# Reshaping an antibody against ribosomal protein uS10

The surface this antibody covers is a helix bearing aromatic and aliphatic side chains, together with the loop that follows it and an arginine from a nearby strand. It belongs to small ribosomal subunit protein uS10 from Annandia.

Target sequence: MNNLILRIIFKSFNFNLIYNEMIKIIEIVYLNGSNIRGPVCLPTKIEKFTLLTSPHTHKDSRDQYEIRTYKRFIDIIEPNEKIIESLMHIDLIAGVDINISVH

Starting antibody Fv: VH: QVQLVQSGAEVKKPGSSVKVSCKASGGTFNLNAISWVRQAPGQGLEWMGGINLDYGTTNYAQKFQGRVTITADESSAYMELSSLRSEDTAVYYCATVIDIDGLRLIFYWGQGTLVTVSS VL: DIQMTQSPSTLSASVGDRVTITCRASQNIDEFVAWYQQKPGKAPNLLIYKADLLKTGVPSRFSGSGSGTEFTLTISSLQPDDLATYYCQQYDEGVTFGQGTKVEVK

Modelled complex:
Amino acid sequence: MNNLILRIIFKSFNFNLIYNEMIKIIEIVYLNGSNIRGPVCLPTKIEKFTLLTSPHTHKDSRDQYEIRTYKRFIDIIEPNEKIIESLMHIDLIAGVDINISVH
Amino acid sequence: QVQLVQSGAEVKKPGSSVKVSCKASGGTFNLNAISWVRQAPGQGLEWMGGINLDYGTTNYAQKFQGRVTITADESSAYMELSSLRSEDTAVYYCATVIDIDGLRLIFYWGQGTLVTVSS
Amino acid sequence: DIQMTQSPSTLSASVGDRVTITCRASQNIDEFVAWYQQKPGKAPNLLIYKADLLKTGVPSRFSGSGSGTEFTLTISSLQPDDLATYYCQQYDEGVTFGQGTKVEVK
């Protein structure tokens, strides 16, 4: 049987926003009777930058900055029409990037 | 609305083991983890341990480490407690859990299984 | 292990009263607290998670608040159906329950 799996991928700079959004979606899936795989924590993307803080460069006068992007996904196994409709009507929260892929 | 249905009450002698089962009424578990919590008569709730269903990883409360074994398949979970003592007399609950990065939120509970340990 | 201390152990109130139950964690647990209601002879039920988020289907008279180490569960207008024992639970590091608060109706 070719079974449908929806993968919902969450990205954000803010873990709490991802957590809240994931729980919201999990509750929708549970109320409509489909199974969940995950969540899976993908590697946190860390982008590091070094800036010189003075015109006189010493190794002790460097500033380092980083941006962290949290990435998680949930797989929904054999979603029914209600789940798909609910996901299409989800209000997106600012600061969370949500992508849905079909497998 | 998956319900959790647990095995029936048991009476055990000290020094023996008990294995309590927990079954999803819809055929498979809908959430990604299971926890076991017990409650002695007239007492509060005590977390024993749990299993993540996606990875098969278990964690146990320190108090039960070495005496408890938790296993599961897609539709059933099991908790085995060994070297029973009278203090292990309790109602044993299974519960479905949302496990996000180790934050284990207990979401729905089974009906409980009374285990009585007496000589 | 993180200890969760509930107060009071027993609370007696009249229908319509505002009821407040407190829970203190032995260390900072951010907002990772859940509250459960357990009626006599029944399994517990989840009321509130992440300190202040109401589970779907739970009456709006229930609310939660707090962060860090101090948390409260509030019932704005006690109903006869709210006769139960209430437990807080941390899930920041492992899982630990408070000892419970028995709510009785006068």

All structures and outcomes here are computed predictions, untested by experiment. The prefixes H: and L: mark the antibody's heavy and light chains, and residues without a prefix belong to the target. Numbering is sequential along each chain and follows no antibody scheme. Each variant is compared with the parent sequence, the best design so far.

## H:T28L, H:D54E and L:Y49S

True or false: the variant with H:T28L, H:D54E and L:Y49S binds about as well as the starting antibody? True, as predicted, and the parent sequence stays.

H:Thr28's hydrogen bond to Asn35 disappears, as do H:Asp54's contact with Arg37 and its bond to the Gly38 backbone. L:Ser49 only grazes Ile23, where tyrosine rested. L:Leu53 gains contact with Asn20, but the contacts do not explain why the losses cost so little.

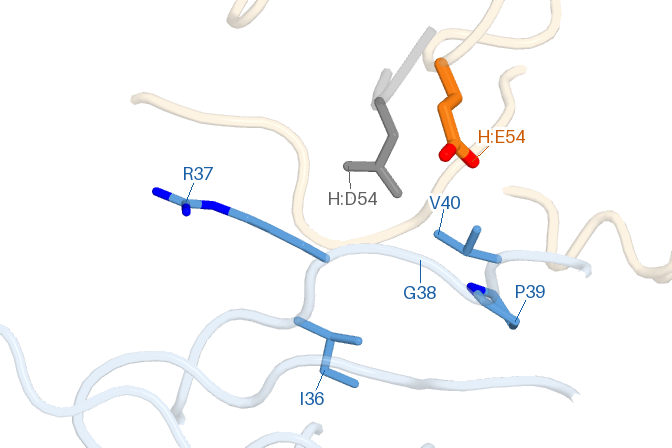
H:D54E beside target Arg37, Gly38, Pro39 and Val40, with the old side chain gray, the new one orange and target residues blue. Dashes in these pictures mark polar contacts in a single prediction; the description keeps to bonds found in a majority of the models.

## H:L53I and H:Y108V

How would you describe the impact of H:L53I and H:Y108V on binding? Positive, the prediction says, and both enter the parent sequence.

In CDR-H3, H:Val108 settles against Tyr30, which the larger tyrosine only brushed. Neither side chain at H:53 has a lasting target contact, so H:108 is the likelier contributor, though this pair alone cannot establish that.

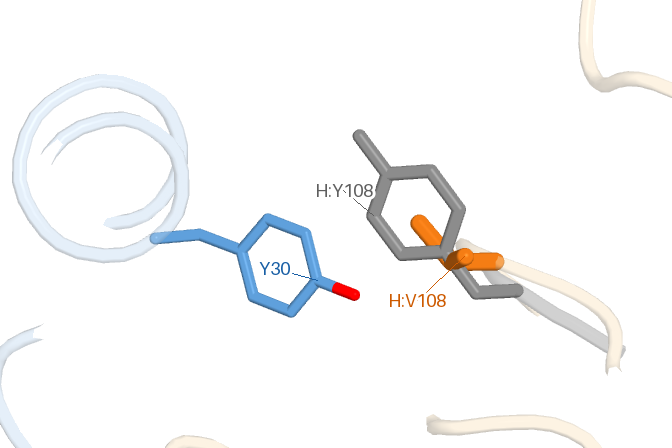
H:Y108V beside target Tyr30.

## H:V108Y

How does H:V108Y change affinity? It is predicted to lower it, so valine stays.

This reversal keeps H:Ile53 and thus isolates H:108. Both side chains contact Tyr30 here, suggesting that compact valine fits beside the target ring better than another ring does.

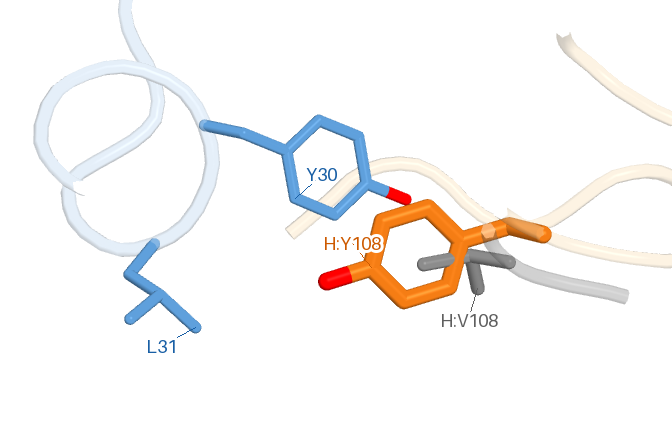
H:V108Y beside target Tyr30 and Leu31.

## H:I100L and H:L103F

Is H:I100L with H:L103F favorable or unfavorable for binding? Unfavorable, as modelled, and the pair is dropped.

In CDR-H3, H:Ile100 lies among Phe15, Tyr19, Met22, Ile23 and Pro39, and leucine loses Phe15. H:Phe103 meets Phe15 instead of Tyr19, while L:Tyr91 loses its hydrogen bond to Tyr19. Both replacements remain hydrophobic, so shape probably matters, but either could be responsible.

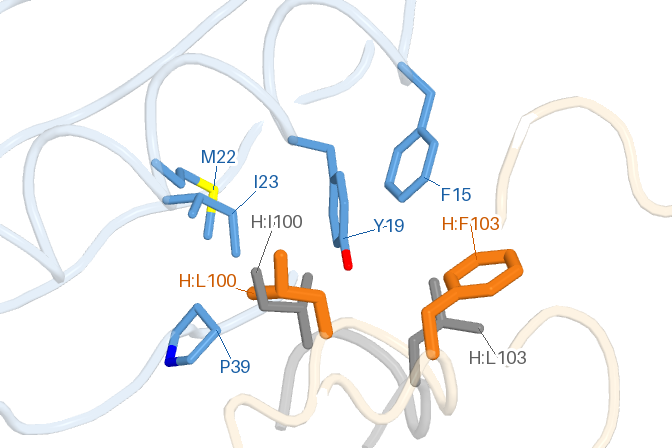
H:I100L and H:L103F with target Phe15, Tyr19, Met22, Ile23 and Pro39.

## H:F107L

Does H:F107L do anything to binding at all? Yes, it weakens predicted binding, so phenylalanine stays.

H:Phe107 in CDR-H3 spans Glu27 and Tyr30, whereas leucine reaches only Tyr30. H:Leu105 picks up Ile23, but a broad aromatic face seems better suited to covering neighboring helix turns.

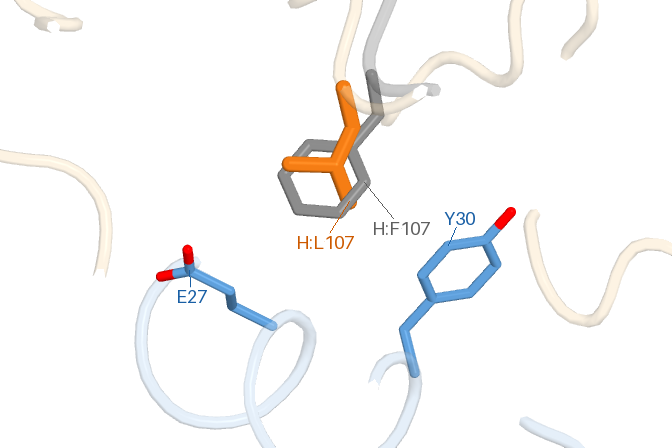
H:F107L beside target Glu27 and Tyr30.

## L:Y49V

The L:Y49V variant and the parent sequence bind about equally: true or false? True, by prediction, and the replacement is not kept.

This framework tyrosine rests on Ile23, while valine only skims Tyr19 and Ile23. Elsewhere, L:Lys50 loses a hydrogen bond to Asn16 and H:Asn30 gains one to the Gly33 backbone. The ring appears dispensable, consistent with the earlier serine variant.

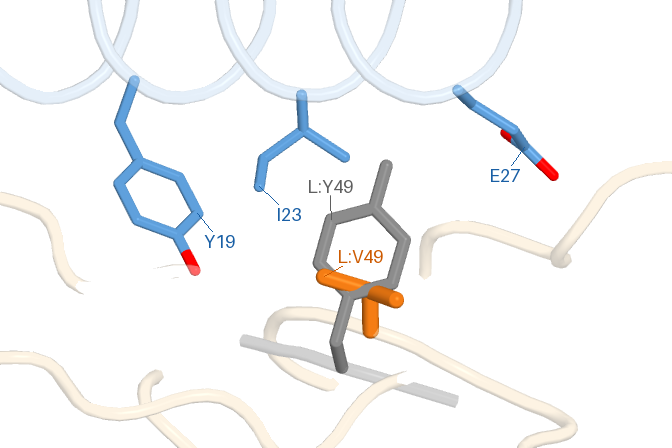
L:Y49V with target Tyr19, Ile23 and Glu27.

## H:N30Q

What impact does H:N30Q have on binding? A positive one is predicted, and glutamine joins the parent sequence.

H:Asn30 in CDR-H1 contacts Tyr30 and Asn35. Glutamine keeps the backbone pairing with Ile36, lies against Tyr30, Gly33 and Ser34, and hydrogen-bonds to the backbones of Tyr30 and Ser34. Its extra methylene probably lets the amide reach backbone groups exposed where the helix ends.

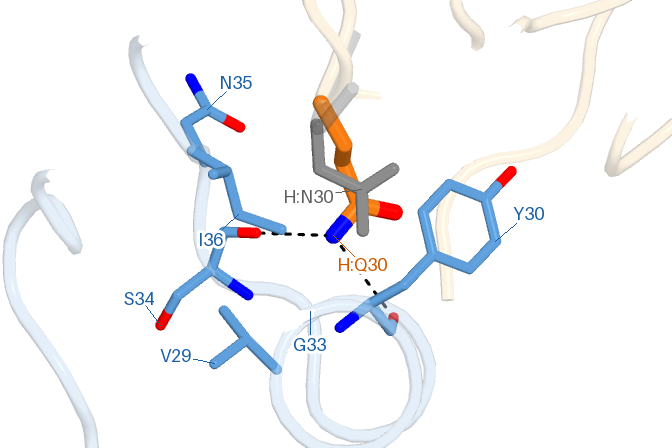
H:N30Q with target Tyr30, Gly33, Ser34, Asn35 and Ile36.

## L:T56G and L:Y91T

Are L:T56G and L:Y91T together favorable or unfavorable? Strongly unfavorable for predicted binding, and neither is kept.

L:Thr56 in CDR-L2 hydrogen-bonds to Glu27 and touches Leu31, while L:Tyr91 in CDR-L3 hydrogen-bonds to Tyr19. Neither smaller residue holds onto the target, and CDR-H1 also loses bonds to Asn35 and Tyr30. These polar anchors may position the whole antibody, though their separate shares are unknown.

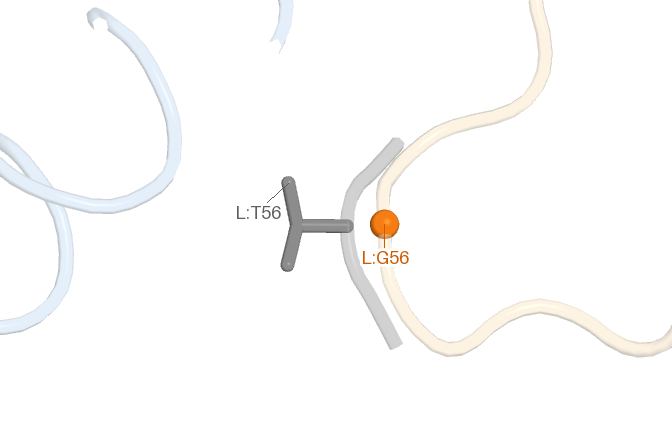
L:T56G, with the parent antibody laid onto the variant's pose and no target residue close enough to draw.

## H:V108Y in the presence of H:Gln30

How does H:V108Y change affinity now that H:Gln30 is present? Computed affinity falls again, and valine remains.

Both residues contact Tyr30, and nothing changes elsewhere. The contacts do not explain the result, but its recurrence supports a preference for the compact side chain.

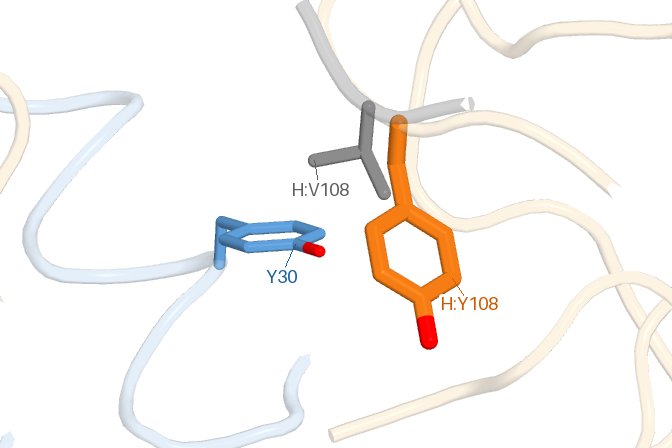
H:V108Y next to target Tyr30.

## H:I100M, H:F107W and L:F32W

Do H:I100M, H:F107W and L:F32W do anything to binding? Yes, they are predicted to strengthen it, and all three enter the parent sequence.

H:Met100 keeps Phe15, Tyr19, Met22 and Pro39 but releases Ile23, which H:Trp107 now covers along with Glu27 and Tyr30. In CDR-L1, L:Trp32 extends from Tyr19 to Phe15. Larger rings and a flexible methionine plausibly cover the hydrophobic face more fully, although no single replacement can take the credit.

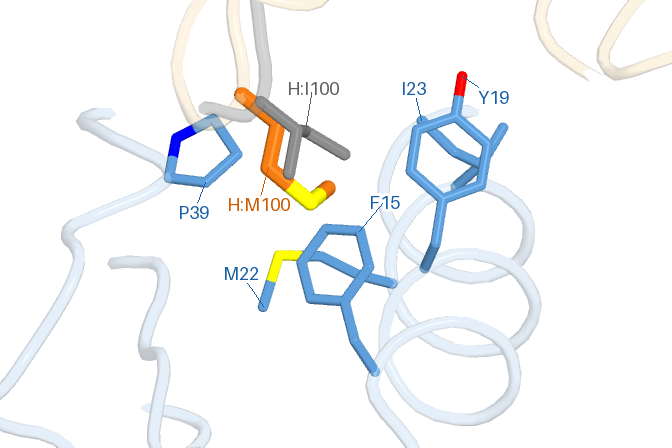
H:I100M among target Phe15, Tyr19, Met22, Ile23 and Pro39.

## H:D99N

True or false: H:D99N leaves binding about the same? False; the variant is predicted to bind worse and is dropped.

Either residue only brushes Pro39, yet H:Asn32 and H:Asp54 lose their hydrogen bonds to the Gly38 backbone. The charge of this CDR-H3 aspartate may help organize the neighboring antibody loops.

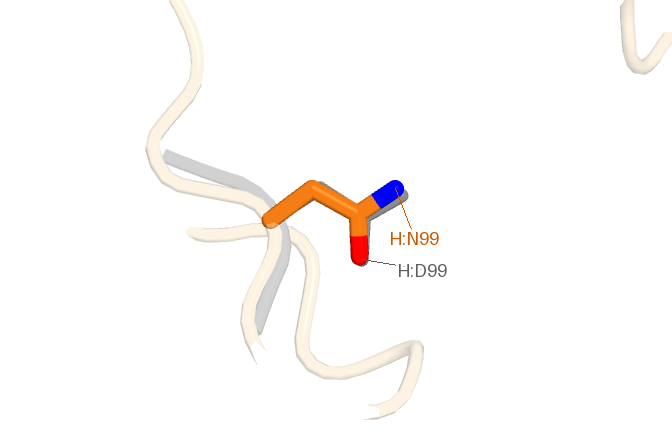
H:D99N, with no target residue close enough to draw.

## H:I98V and L:K50H

How would you describe the effect of H:I98V with L:K50H? Negative for modelled binding, so the parent sequence stands.

H:Val98 in CDR-H3 retains Ile23 and Ile26 and adds Pro39. L:His50 in CDR-L2 retains Asn16 and Tyr19 and hydrogen-bonds to Asn20, which lysine simply touched. These contacts do not explain the decline, a reminder that a new hydrogen bond guarantees nothing.

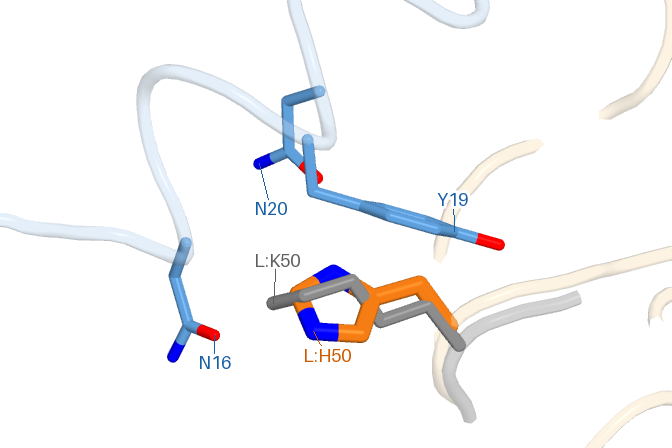
L:K50H beside target Asn16, Tyr19 and Asn20.

## H:L31Q, H:T96S and L:Y49F

How do H:L31Q, H:T96S and L:Y49F change affinity? They are expected to lower it, and none is kept.

H:Gln31 stays on Tyr30 and adds a hydrogen bond, H:Ser96 loses a faint Tyr30 contact, and L:Phe49 preserves contact with Tyr19 and Ile23. Meanwhile, H:Val2 and H:Gln30 lose their bonds to Tyr30. Disturbance around that residue is a plausible cause.

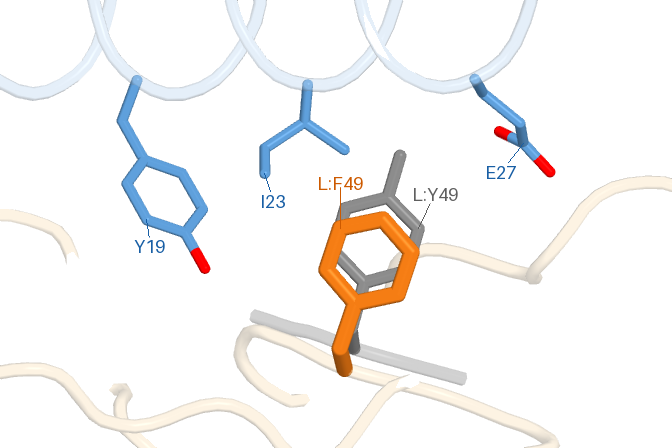
L:Y49F with target Tyr19, Ile23 and Glu27.

## H:D54S and H:V108L

Is H:D54S with H:V108L favorable or unfavorable for binding? Unfavorable, by prediction, and both are discarded.

Serine in CDR-H2 loses aspartate's bond to the Gly38 backbone, and leucine only grazes Tyr30, where valine sat firmly. Bonds from H:Val2 and H:Gln30 to Tyr30 and from H:Thr28 to Asn35 also vanish. Either replacement could be unsettling this region.

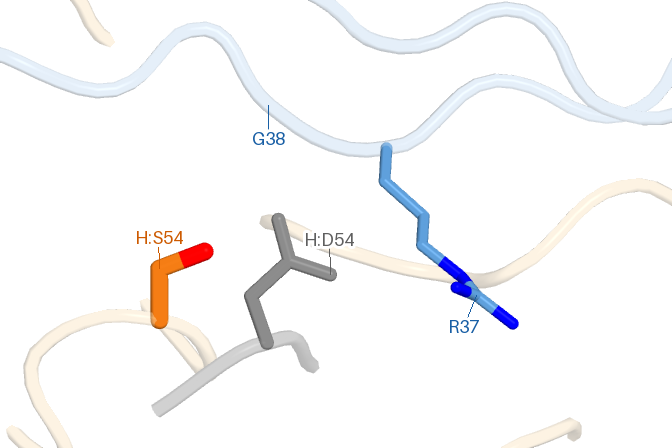
H:D54S beside target Arg37 and Gly38.

## H:I98K

Does H:I98K affect binding at all? Yes, it greatly weakens predicted binding, and isoleucine stays.

H:Ile98 sits against Ile23 and Ile26. The lysine variant cannot be placed reliably on the target, so its contacts are unknown. Burying a charge against these hydrocarbon side chains is the likely problem.

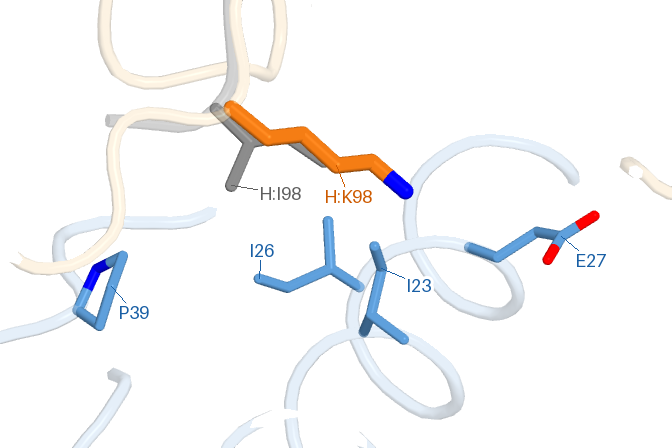
H:I98K with target Ile23, Ile26, Glu27 and Pro39.

## H:G102P

The H:G102P variant binds about as well as the parent sequence: true or false? True, as computed, so glycine remains.

Neither residue at this CDR-H3 position keeps a target contact. H:Leu31 gains Ile36 and H:Asn32 gains Arg37, perhaps offsetting the loss of H:Asn32's bond to Gly38 and H:Asp101's salt bridge with Arg72.

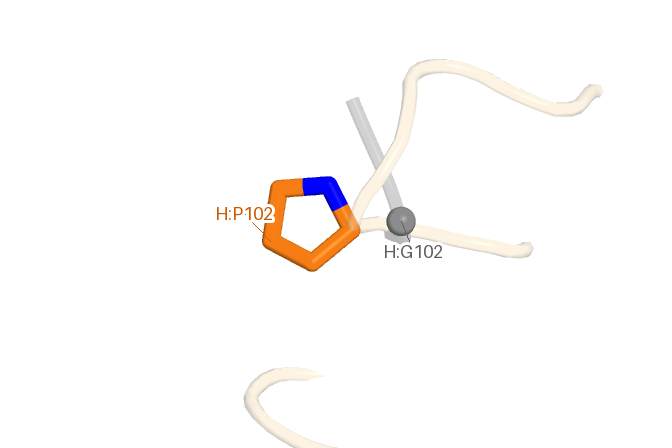
H:G102P, with no target residue near enough to show.

## The resulting antibody

The best design carries H:N30Q, H:L53I, H:I100M, H:F107W, H:Y108V and L:F32W. It is predicted to bind far better than the starting antibody, with a confidently modelled interface.

Final sequence: VH: QVQLVQSGAEVKKPGSSVKVSCKASGGTFQLNAISWVRQAPGQGLEWMGGINIDYGTTNYAQKFQGRVTITADESSAYMELSSLRSEDTAVYYCATVIDMDGLRLIWVWGQGTLVTVSS VL: DIQMTQSPSTLSASVGDRVTITCRASQNIDEWVAWYQQKPGKAPNLLIYKADLLKTGVPSRFSGSGSGTEFTLTISSLQPDDLATYYCQQYDEGVTFGQGTKVEVK

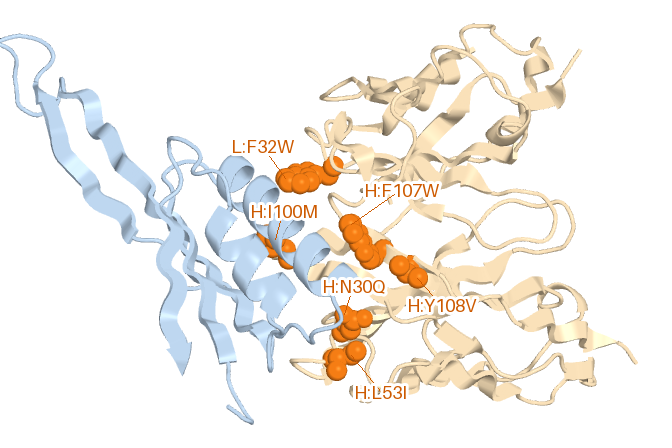
The whole final complex, with the target pale blue, the antibody pale orange and side chains that differ from the start as orange spheres.

## What this target wants from a binder

The predictions favor hydrophobic coverage of the helix, with isoleucine at H:98 against Ile23 and Ile26, a broad aromatic at H:107, and compact valine at H:108 beside Tyr30. H:Met100, H:Trp107 and L:Trp32 are favored as a set, covering the face from Phe15 to Tyr30.

Around this core, they favor well-placed polar groups: H:Gln30 reaching the backbone at the helix end, L:Thr56 on Glu27 together with L:Tyr91 on Tyr19, and H:Asp99, which may support the bonds to Gly38 indirectly. L:49 and H:102 appear more tolerant.

They disfavor lysine at H:98, leucine at H:107, tyrosine at H:108, neutralizing H:Asp99 to asparagine, and removing both light-chain anchors at once.